The binder covers a largely helical surface of its target, a response regulator receiver, where exposed hydrophobic side chains lie beside charged and polar ones, with loops at the margins. All structures and binding effects described here are computed, and none is a laboratory measurement.

Target sequence: MAASKILVVDDSPVELQHLKGIVEEAGYQVVTASNGKEALEKAKSFHPDVILMDVVMDGVDGFEACRNITSDQSTANIPVFFVTSKNQKADRVWGELQGGKGMITKPYTSDQILQAINEA

Starting binder, a nanobody (VHH): EVQLVESGGGLVQPGGSLRLSCAASGFTSSNGWMSWVRQAPGKGLEWIGRITDSGYIHYNPSLKSLVTISRDNSKNTLYLQMNSLRAEDTATYYCARLESTNSSDWYWGQGTTVTVSS

Structure prediction before any mutation:
């Protein structure tokens, strides 16, 4: 029923550790990835219950990473929530077109992150 | 040349049902990502659901009880079955298809209008 394993993806070390800290403090098991390719690899090997995904990353961005995860047979059921600076309605629909379940706008609170995990 | 054509819209009474179709042509693959999106008058876009290139179907949770997405790959056609329609389901319904998994380019149809009115 409840999520227990979270994959956090962000290519900014500071932002990655901040989000990891929030999630770990709430009692979840956390694995991190620093780019979109690593995100797919970790999704396959770690089998997270939820993925928190930054959109803006060099190389494979968060939208492409989400599409790769959602299209892969072994990971297609894993909900992806984007954590991003984009906040307009068009950006939310755009994220949903890319396979995301929802979107959390930066700056965020701990409660927003934890609520997204519970809604997964 | 690629093309998406929605059809099946019209006037329907509350509580009624309607099936929308989106015929895709000119694409080299019959199983690309496809989505349904709607826009009610005066409102923003609302994502309804998708079918991925691997055949997985995902729904907007707020609409899941009202809609069913299916695809006939042999006809390159995406369907949206809508049941128990309400006045708030009045909208233009768009079909969208992704160019490729490593691109953010989506092709959009012109839309088909559904009006739910007594």
């Amino acid at each position: 029923m409840a999520a227990s394993k979270i994959l956090v993806v962000d290519d900014s070390p500071v932002e990655l550790q901040h989000l990891k800290g929030i999630v770990e403090e709430a009692g979840y098991q956390v694995v991190t990835a620093s780019n979109g390719k690593e995100a797919l690899e970790k999704a396959k090997s770690f089998h997270p219950d939820v993925i928190l995904m930054d959109v803006v990353m060099d190389g494979v961005d968060g939208f492409e990473a989400c599409r790769n995860i959602t299209s892969d047979q072994s990971t297609a059921n894993i909900p992806v929530f984007f954590v991003t600076s984009k906040n307009q309605k068009a950006d939310r629909v755009w994220g949903e077109l890319q396979g995301g379940k929802g979107m959390i706008t930066k700056p965020y609170t701990s409660d927003q992150i934890l609520q997204a995990i519970n809604e997964a | 040349e690629v093309q998406l054509v929605e059809s099946g819209g019209g006037l329907v009474q509350p509580g009624g049902s309607l099936r929308l179709s989106c015929a895709a042509s000119g694409f080299t693959s019959s199983n690309g990502w496809m989505s349904w999106v709607r826009q009610a008058p005066g409102k923003g876009l609302e994502w309804i659901g998708r079918i991925t290139d691997s055949g997985y179907i995902h729904y907007n949770p707020s609409l899941k009880s009202l809609v069913t997405i299916s695809r006939d790959n042999s006809k390159n056609t995406l369907y949206l079955q809508m049941n128990s329609l309400r006045a708030e389901d009045t909208a233009t319904y768009y079909c969208a298809r992704l160019e490729s998994t490593n691109s953010s380019d989506w092709y959009w149809g012109q839309g088909t209008t559904v009006t739910v009115s007594s």

Numbering is sequential along each chain and follows no antibody scheme. Each candidate is compared with the reference, the best design so far.

## Asparagine at 33

The first candidate has asparagine in place of Trp33, a CDR1 residue that lies against the target's Arg67, Thr70, Gln98 and Gly99 and hydrogen-bonds to its Ser71. The predicted effect on binding is strongly detrimental. No reliable complex emerges, probably because a small amide cannot span the surface that the indole covers.

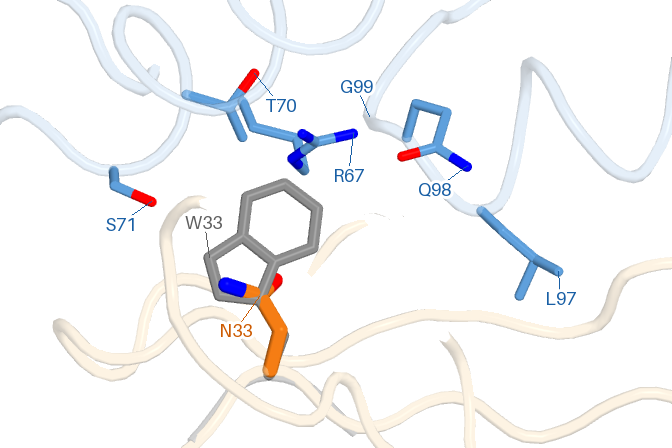
Asparagine (orange) in place of Trp33 (gray), overlaid on the reference pose, with target Arg67, Thr70, Ser71 and Gln98 in blue. Dashes in these pictures mark polar contacts in a single prediction; the description keeps to bonds found in a majority of the models.

## Glycine at 33

Glycine in place of Trp33 removes the side chain that makes those contacts. The computed result is a large loss relative to the reference. The binder has no dependable placement, and the likely cause is an empty space where the ring sat.

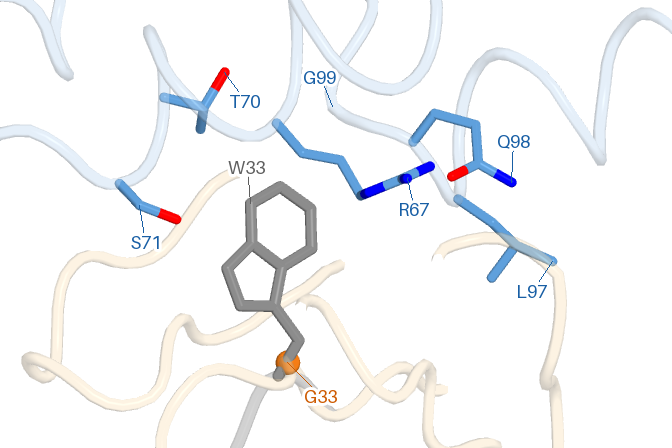
Glycine in place of Trp33, overlaid on the reference pose near target Arg67, Ser71 and Gln98.

## Threonine at 33

Threonine in place of Trp33 offers the same target patch a methyl and a hydroxyl. With it, the binder is predicted to bind far more loosely. Its position is uncertain, suggesting that hydrogen-bonding ability is insufficient without the ring's reach.

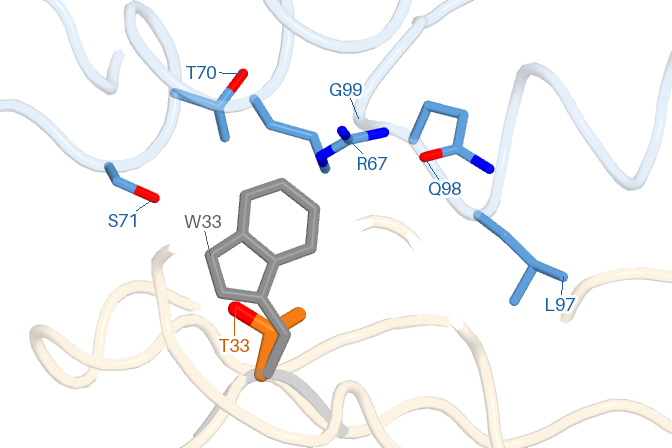
Threonine in place of Trp33, overlaid on the reference pose near target Arg67, Thr70 and Ser71.

## Glutamine at 101

This candidate has glutamine in place of Thr101, a CDR3 residue whose backbone hydrogen-bonds to target Arg67. Modelled against the target, it shows a gain in affinity and becomes the reference. The backbone bond persists, and the longer side chain adds a hydrogen bond to target Asn68, which may explain the gain.

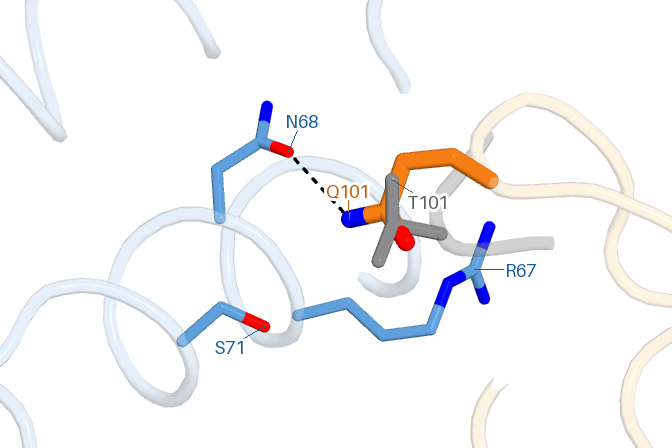
Glutamine in place of Thr101, beside target Arg67, Asn68 and Ser71.

## Lysine at 58

Lysine in place of His58 alters a CDR2 residue that only grazes target Thr70 and Ala76 in the reference. Should it be adopted, the target is expected to be held far more weakly. No convincing complex forms. Such light contacts do not explain the loss, though the added charge may be poorly accommodated.

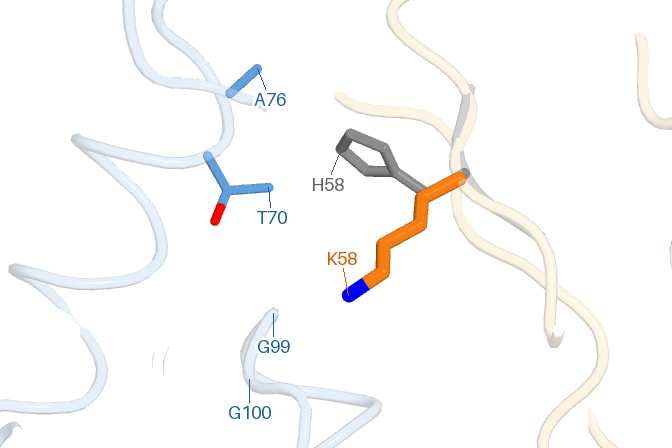
Lysine in place of His58, overlaid on the reference pose near target Thr70 and Ala76.

## Aspartate at 33

Aspartate in place of Trp33 puts a negative charge where the indole meets target Arg67 and its neighbours. The effect on predicted binding is severely detrimental. The binding geometry is unresolved, and any attraction to the arginine apparently cannot make up for the missing ring.

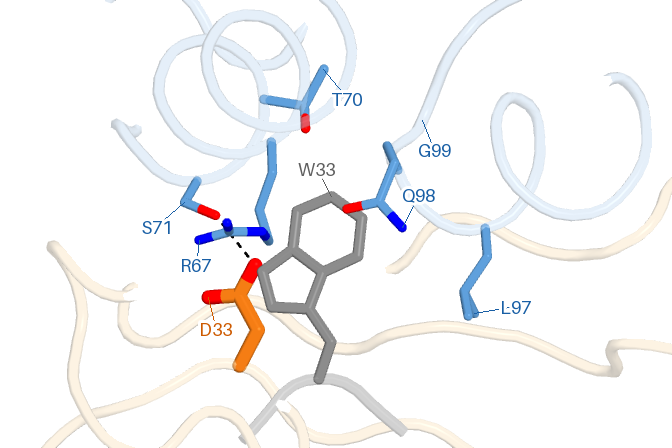
Aspartate in place of Trp33, with target Arg67, Thr70, Ser71 and Gln98.

## Phenylalanine at 106

Phenylalanine in place of Trp106 shrinks a CDR3 ring that rests on target Trp94 and Leu97. Computed binding shows a loss relative to the reference. Phenylalanine keeps both partners and also touches target Gln98, but contacts shift elsewhere. Binder Trp33 loses its packing against target Thr70 and its bond to Ser71, bonding instead to the Leu97 backbone, while binder Thr52 and Tyr56 gain contact with target Ser71 and Asp72, respectively. The smaller ring may seat the whole binder less well.

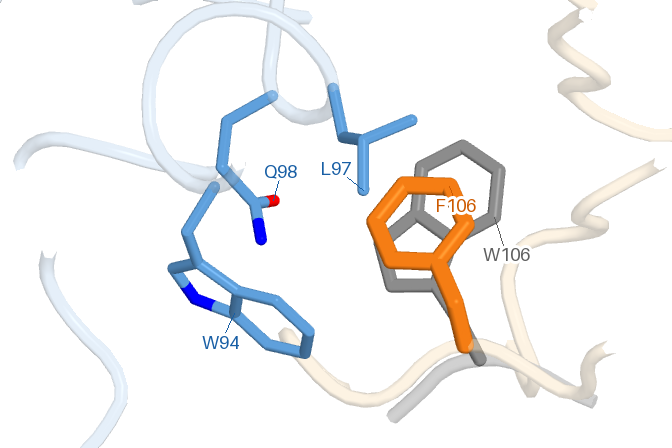
Phenylalanine in place of Trp106, with target Trp94, Leu97 and Gln98.

## Arginine at 103

Arginine in place of Ser103 changes a CDR3 residue whose backbone hydrogen-bonds to target Arg67. With this substitution, the binder is expected to bind much more loosely. It finds no trustworthy pose, plausibly because a bulky cation crowds and repels the target's arginine.

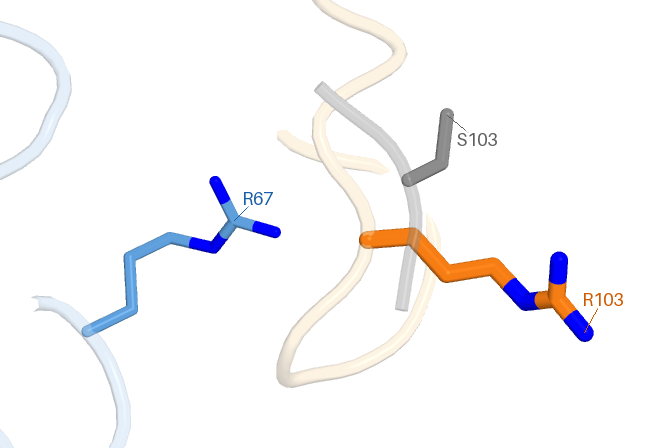
Arginine in place of Ser103, overlaid on the reference pose near target Arg67.

## Asparagine at 104

Asparagine in place of Ser104 enlarges a CDR3 residue that only brushes target Asp61, Phe63, Arg67, Trp94 and Gln98. Assessed against the target, the candidate gains predicted affinity and becomes the reference, retaining Gln101. The asparagine hydrogen-bonds to target Asp61 and Arg67 and lies against Phe63. An amide both donates and accepts hydrogen bonds, which probably suits these oppositely charged partners.

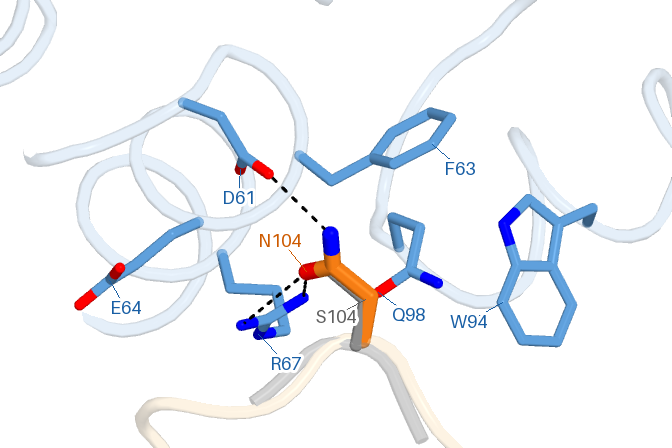
Asparagine in place of Ser104, with target Asp61, Phe63 and Arg67.

## Arginine at 103, beside Asn104

Arginine in place of Ser103 is now tried in the new reference, where the serine backbone still bonds to target Arg67. Should it be adopted, the target is predicted to be held much more weakly. Again no pose is credible, consistent with the same conflict of size and charge.

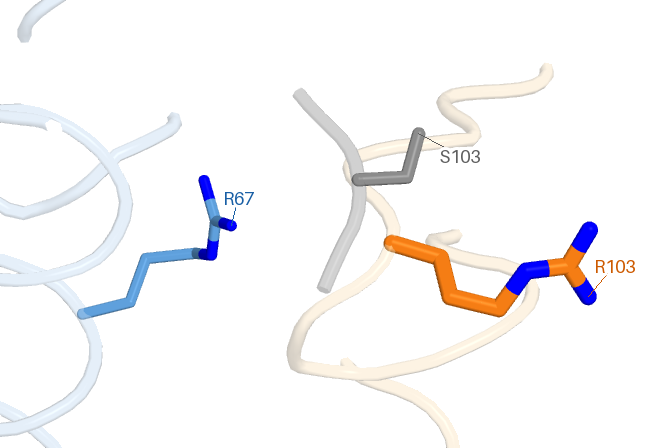
Arginine in place of Ser103, superimposed on the reference pose beside target Arg67.

## Leucine at 52

Leucine in place of Thr52 adds hydrophobic bulk where CDR2 lightly meets target Thr70 and Ser71. The predicted effect on binding is about neutral, and the reference stands. Leucine touches both just as lightly. Binder Trp33, Asp53 and Ser54 lose their hydrogen bonds to target Ser71, while binder Gln101 gains one to the target's Arg67 backbone. These changes do not readily explain the even outcome.

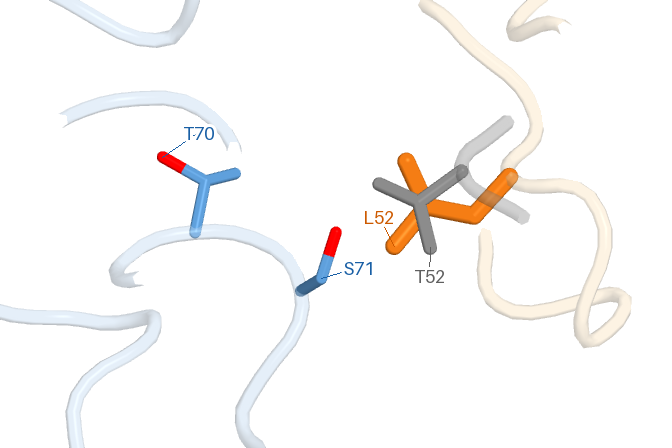
Leucine in place of Thr52, beside target Thr70 and Ser71.

## Glutamate at 105

Glutamate in place of Asp105 lengthens a CDR3 residue with no persistent target contact. The computed result is near parity with the reference, which is retained. Glutamate likewise finds no lasting partner, although binder Arg50 gains contact with target Gly99. Keeping the charge at an unengaged position probably disturbs little.

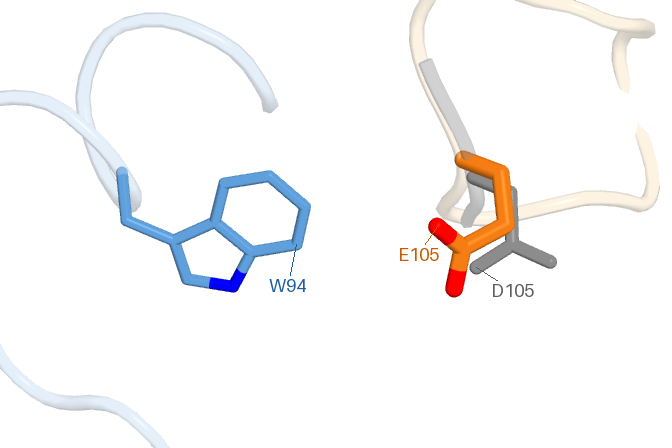
Glutamate in place of Asp105, with target Trp94.

## Phenylalanine at 106, with Asn104

Phenylalanine in place of Trp106 returns in the reference carrying Asn104, where the indole still covers target Trp94 and Leu97. Once it is made, the binder is modelled as binding far more loosely. This time no reliable pose is found. The larger penalty suggests that the cost depends on the surrounding loop.

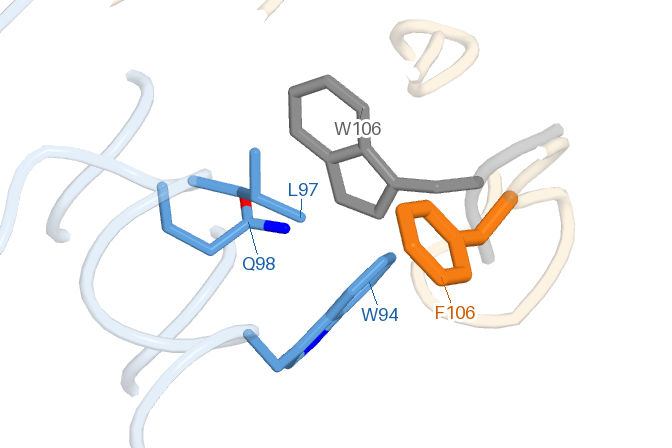
Phenylalanine in place of Trp106, near target Trp94, Leu97 and Gln98.

## Isoleucine at 56

Isoleucine in place of Tyr56 replaces a CDR2 ring that leans on target Ser71 and Gln73 and hydrogen-bonds to the latter. Modelled against the target, the candidate gains affinity and becomes the reference. Isoleucine gives up that bond but keeps the packing and extends it to target Ala76. Binder Arg50 and Thr52 now rest on target Gly99 and Ser71, respectively, and binder His58 bonds to the target's Ala76 backbone. The more compact side chain may let CDR2 settle closer.

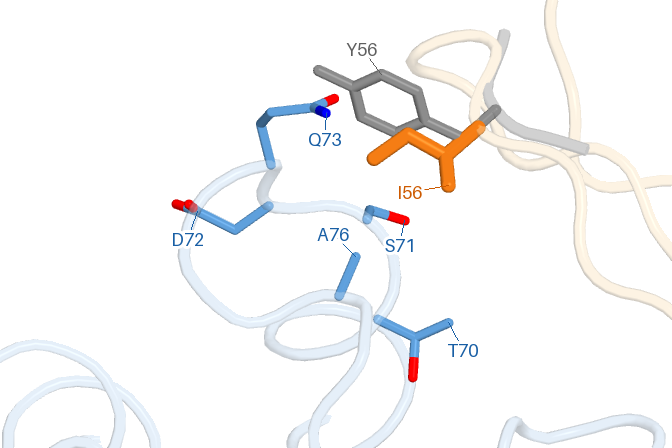
Isoleucine in place of Tyr56, with target Ser71, Gln73 and Ala76.

## Glutamine at 52

Glutamine in place of Thr52 lengthens a side chain that now sits against target Ser71. Should it be adopted, the predicted hold on the target is far weaker. No dependable complex results. Since leucine is tolerated in the earlier reference, size alone is an unlikely cause, and the polar amide or a closer fit alongside binder Ile56 may be responsible.

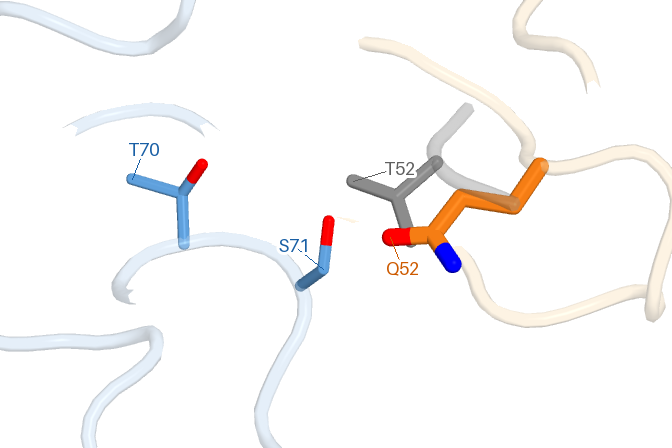
Glutamine in place of Thr52, with target Thr70 and Ser71.

## Tryptophan at 98

Tryptophan in place of Leu98 enlarges a CDR3 side chain that lies against target Arg67. The computed effect on binding is strongly detrimental. The binder cannot be placed with confidence, perhaps because the indole overfills the space beside the arginine.

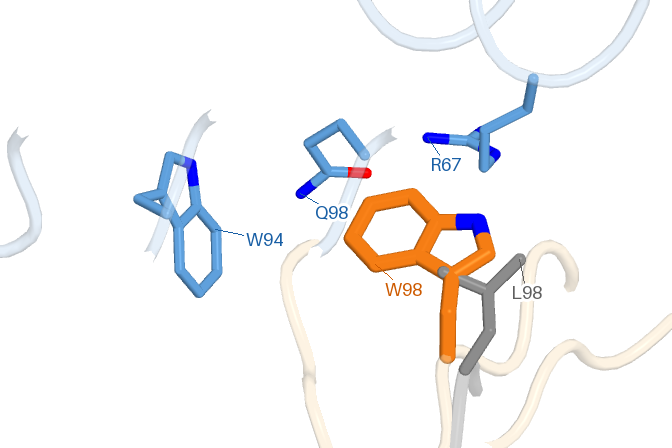
Tryptophan in place of Leu98, overlaid on the reference pose near target Arg67, Trp94 and Gln98.

## What the predictions favor

The best design carries glutamine in place of Thr101, asparagine in place of Ser104 and isoleucine in place of Tyr56. It is predicted to bind far better than the start, with a confidently modelled interface.

Final sequence: EVQLVESGGGLVQPGGSLRLSCAASGFTSSNGWMSWVRQAPGKGLEWIGRITDSGIIHYNPSLKSLVTISRDNSKNTLYLQMNSLRAEDTATYYCARLESQNSNDWYWGQGTTVTVSS

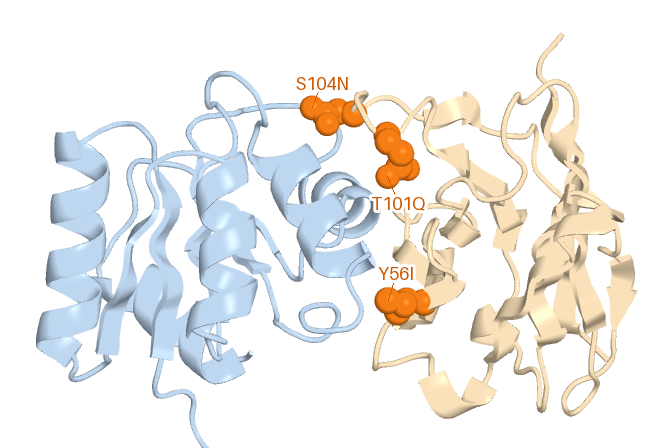
The final complex, with the target pale blue, the binder pale orange and its Ile56, Gln101 and Asn104 side chains as orange spheres.

The predictions favor tryptophan at binder positions 33 and 106, the first spanning target Arg67, Thr70, Gln98 and Gly99, the second covering target Trp94 and Leu97. The binder's framework residues Leu45, Trp47 and Trp108, not varied here, extend the packing over target Val93, Glu96 and Leu97.

Around target Arg67, they favor leucine at binder position 98, a small serine at 103 and an asparagine at 104 that also reaches target Asp61. Glutamine is preferred at 101, although its bond to target Asn68 is absent from the final model. Along the target's stretch from Ser71 to Ala76, they favor a compact hydrophobe at binder position 56, with Thr52 packing nearby and Asp53, Ser54 and His58 supplying hydrogen bonds. Binder position 105 accepts either acidic residue.

The changes to avoid in the binder, on these predictions, are smaller side chains at 33 or 106, long cations at 58 or 103, glutamine at 52 and a bulky ring at 98.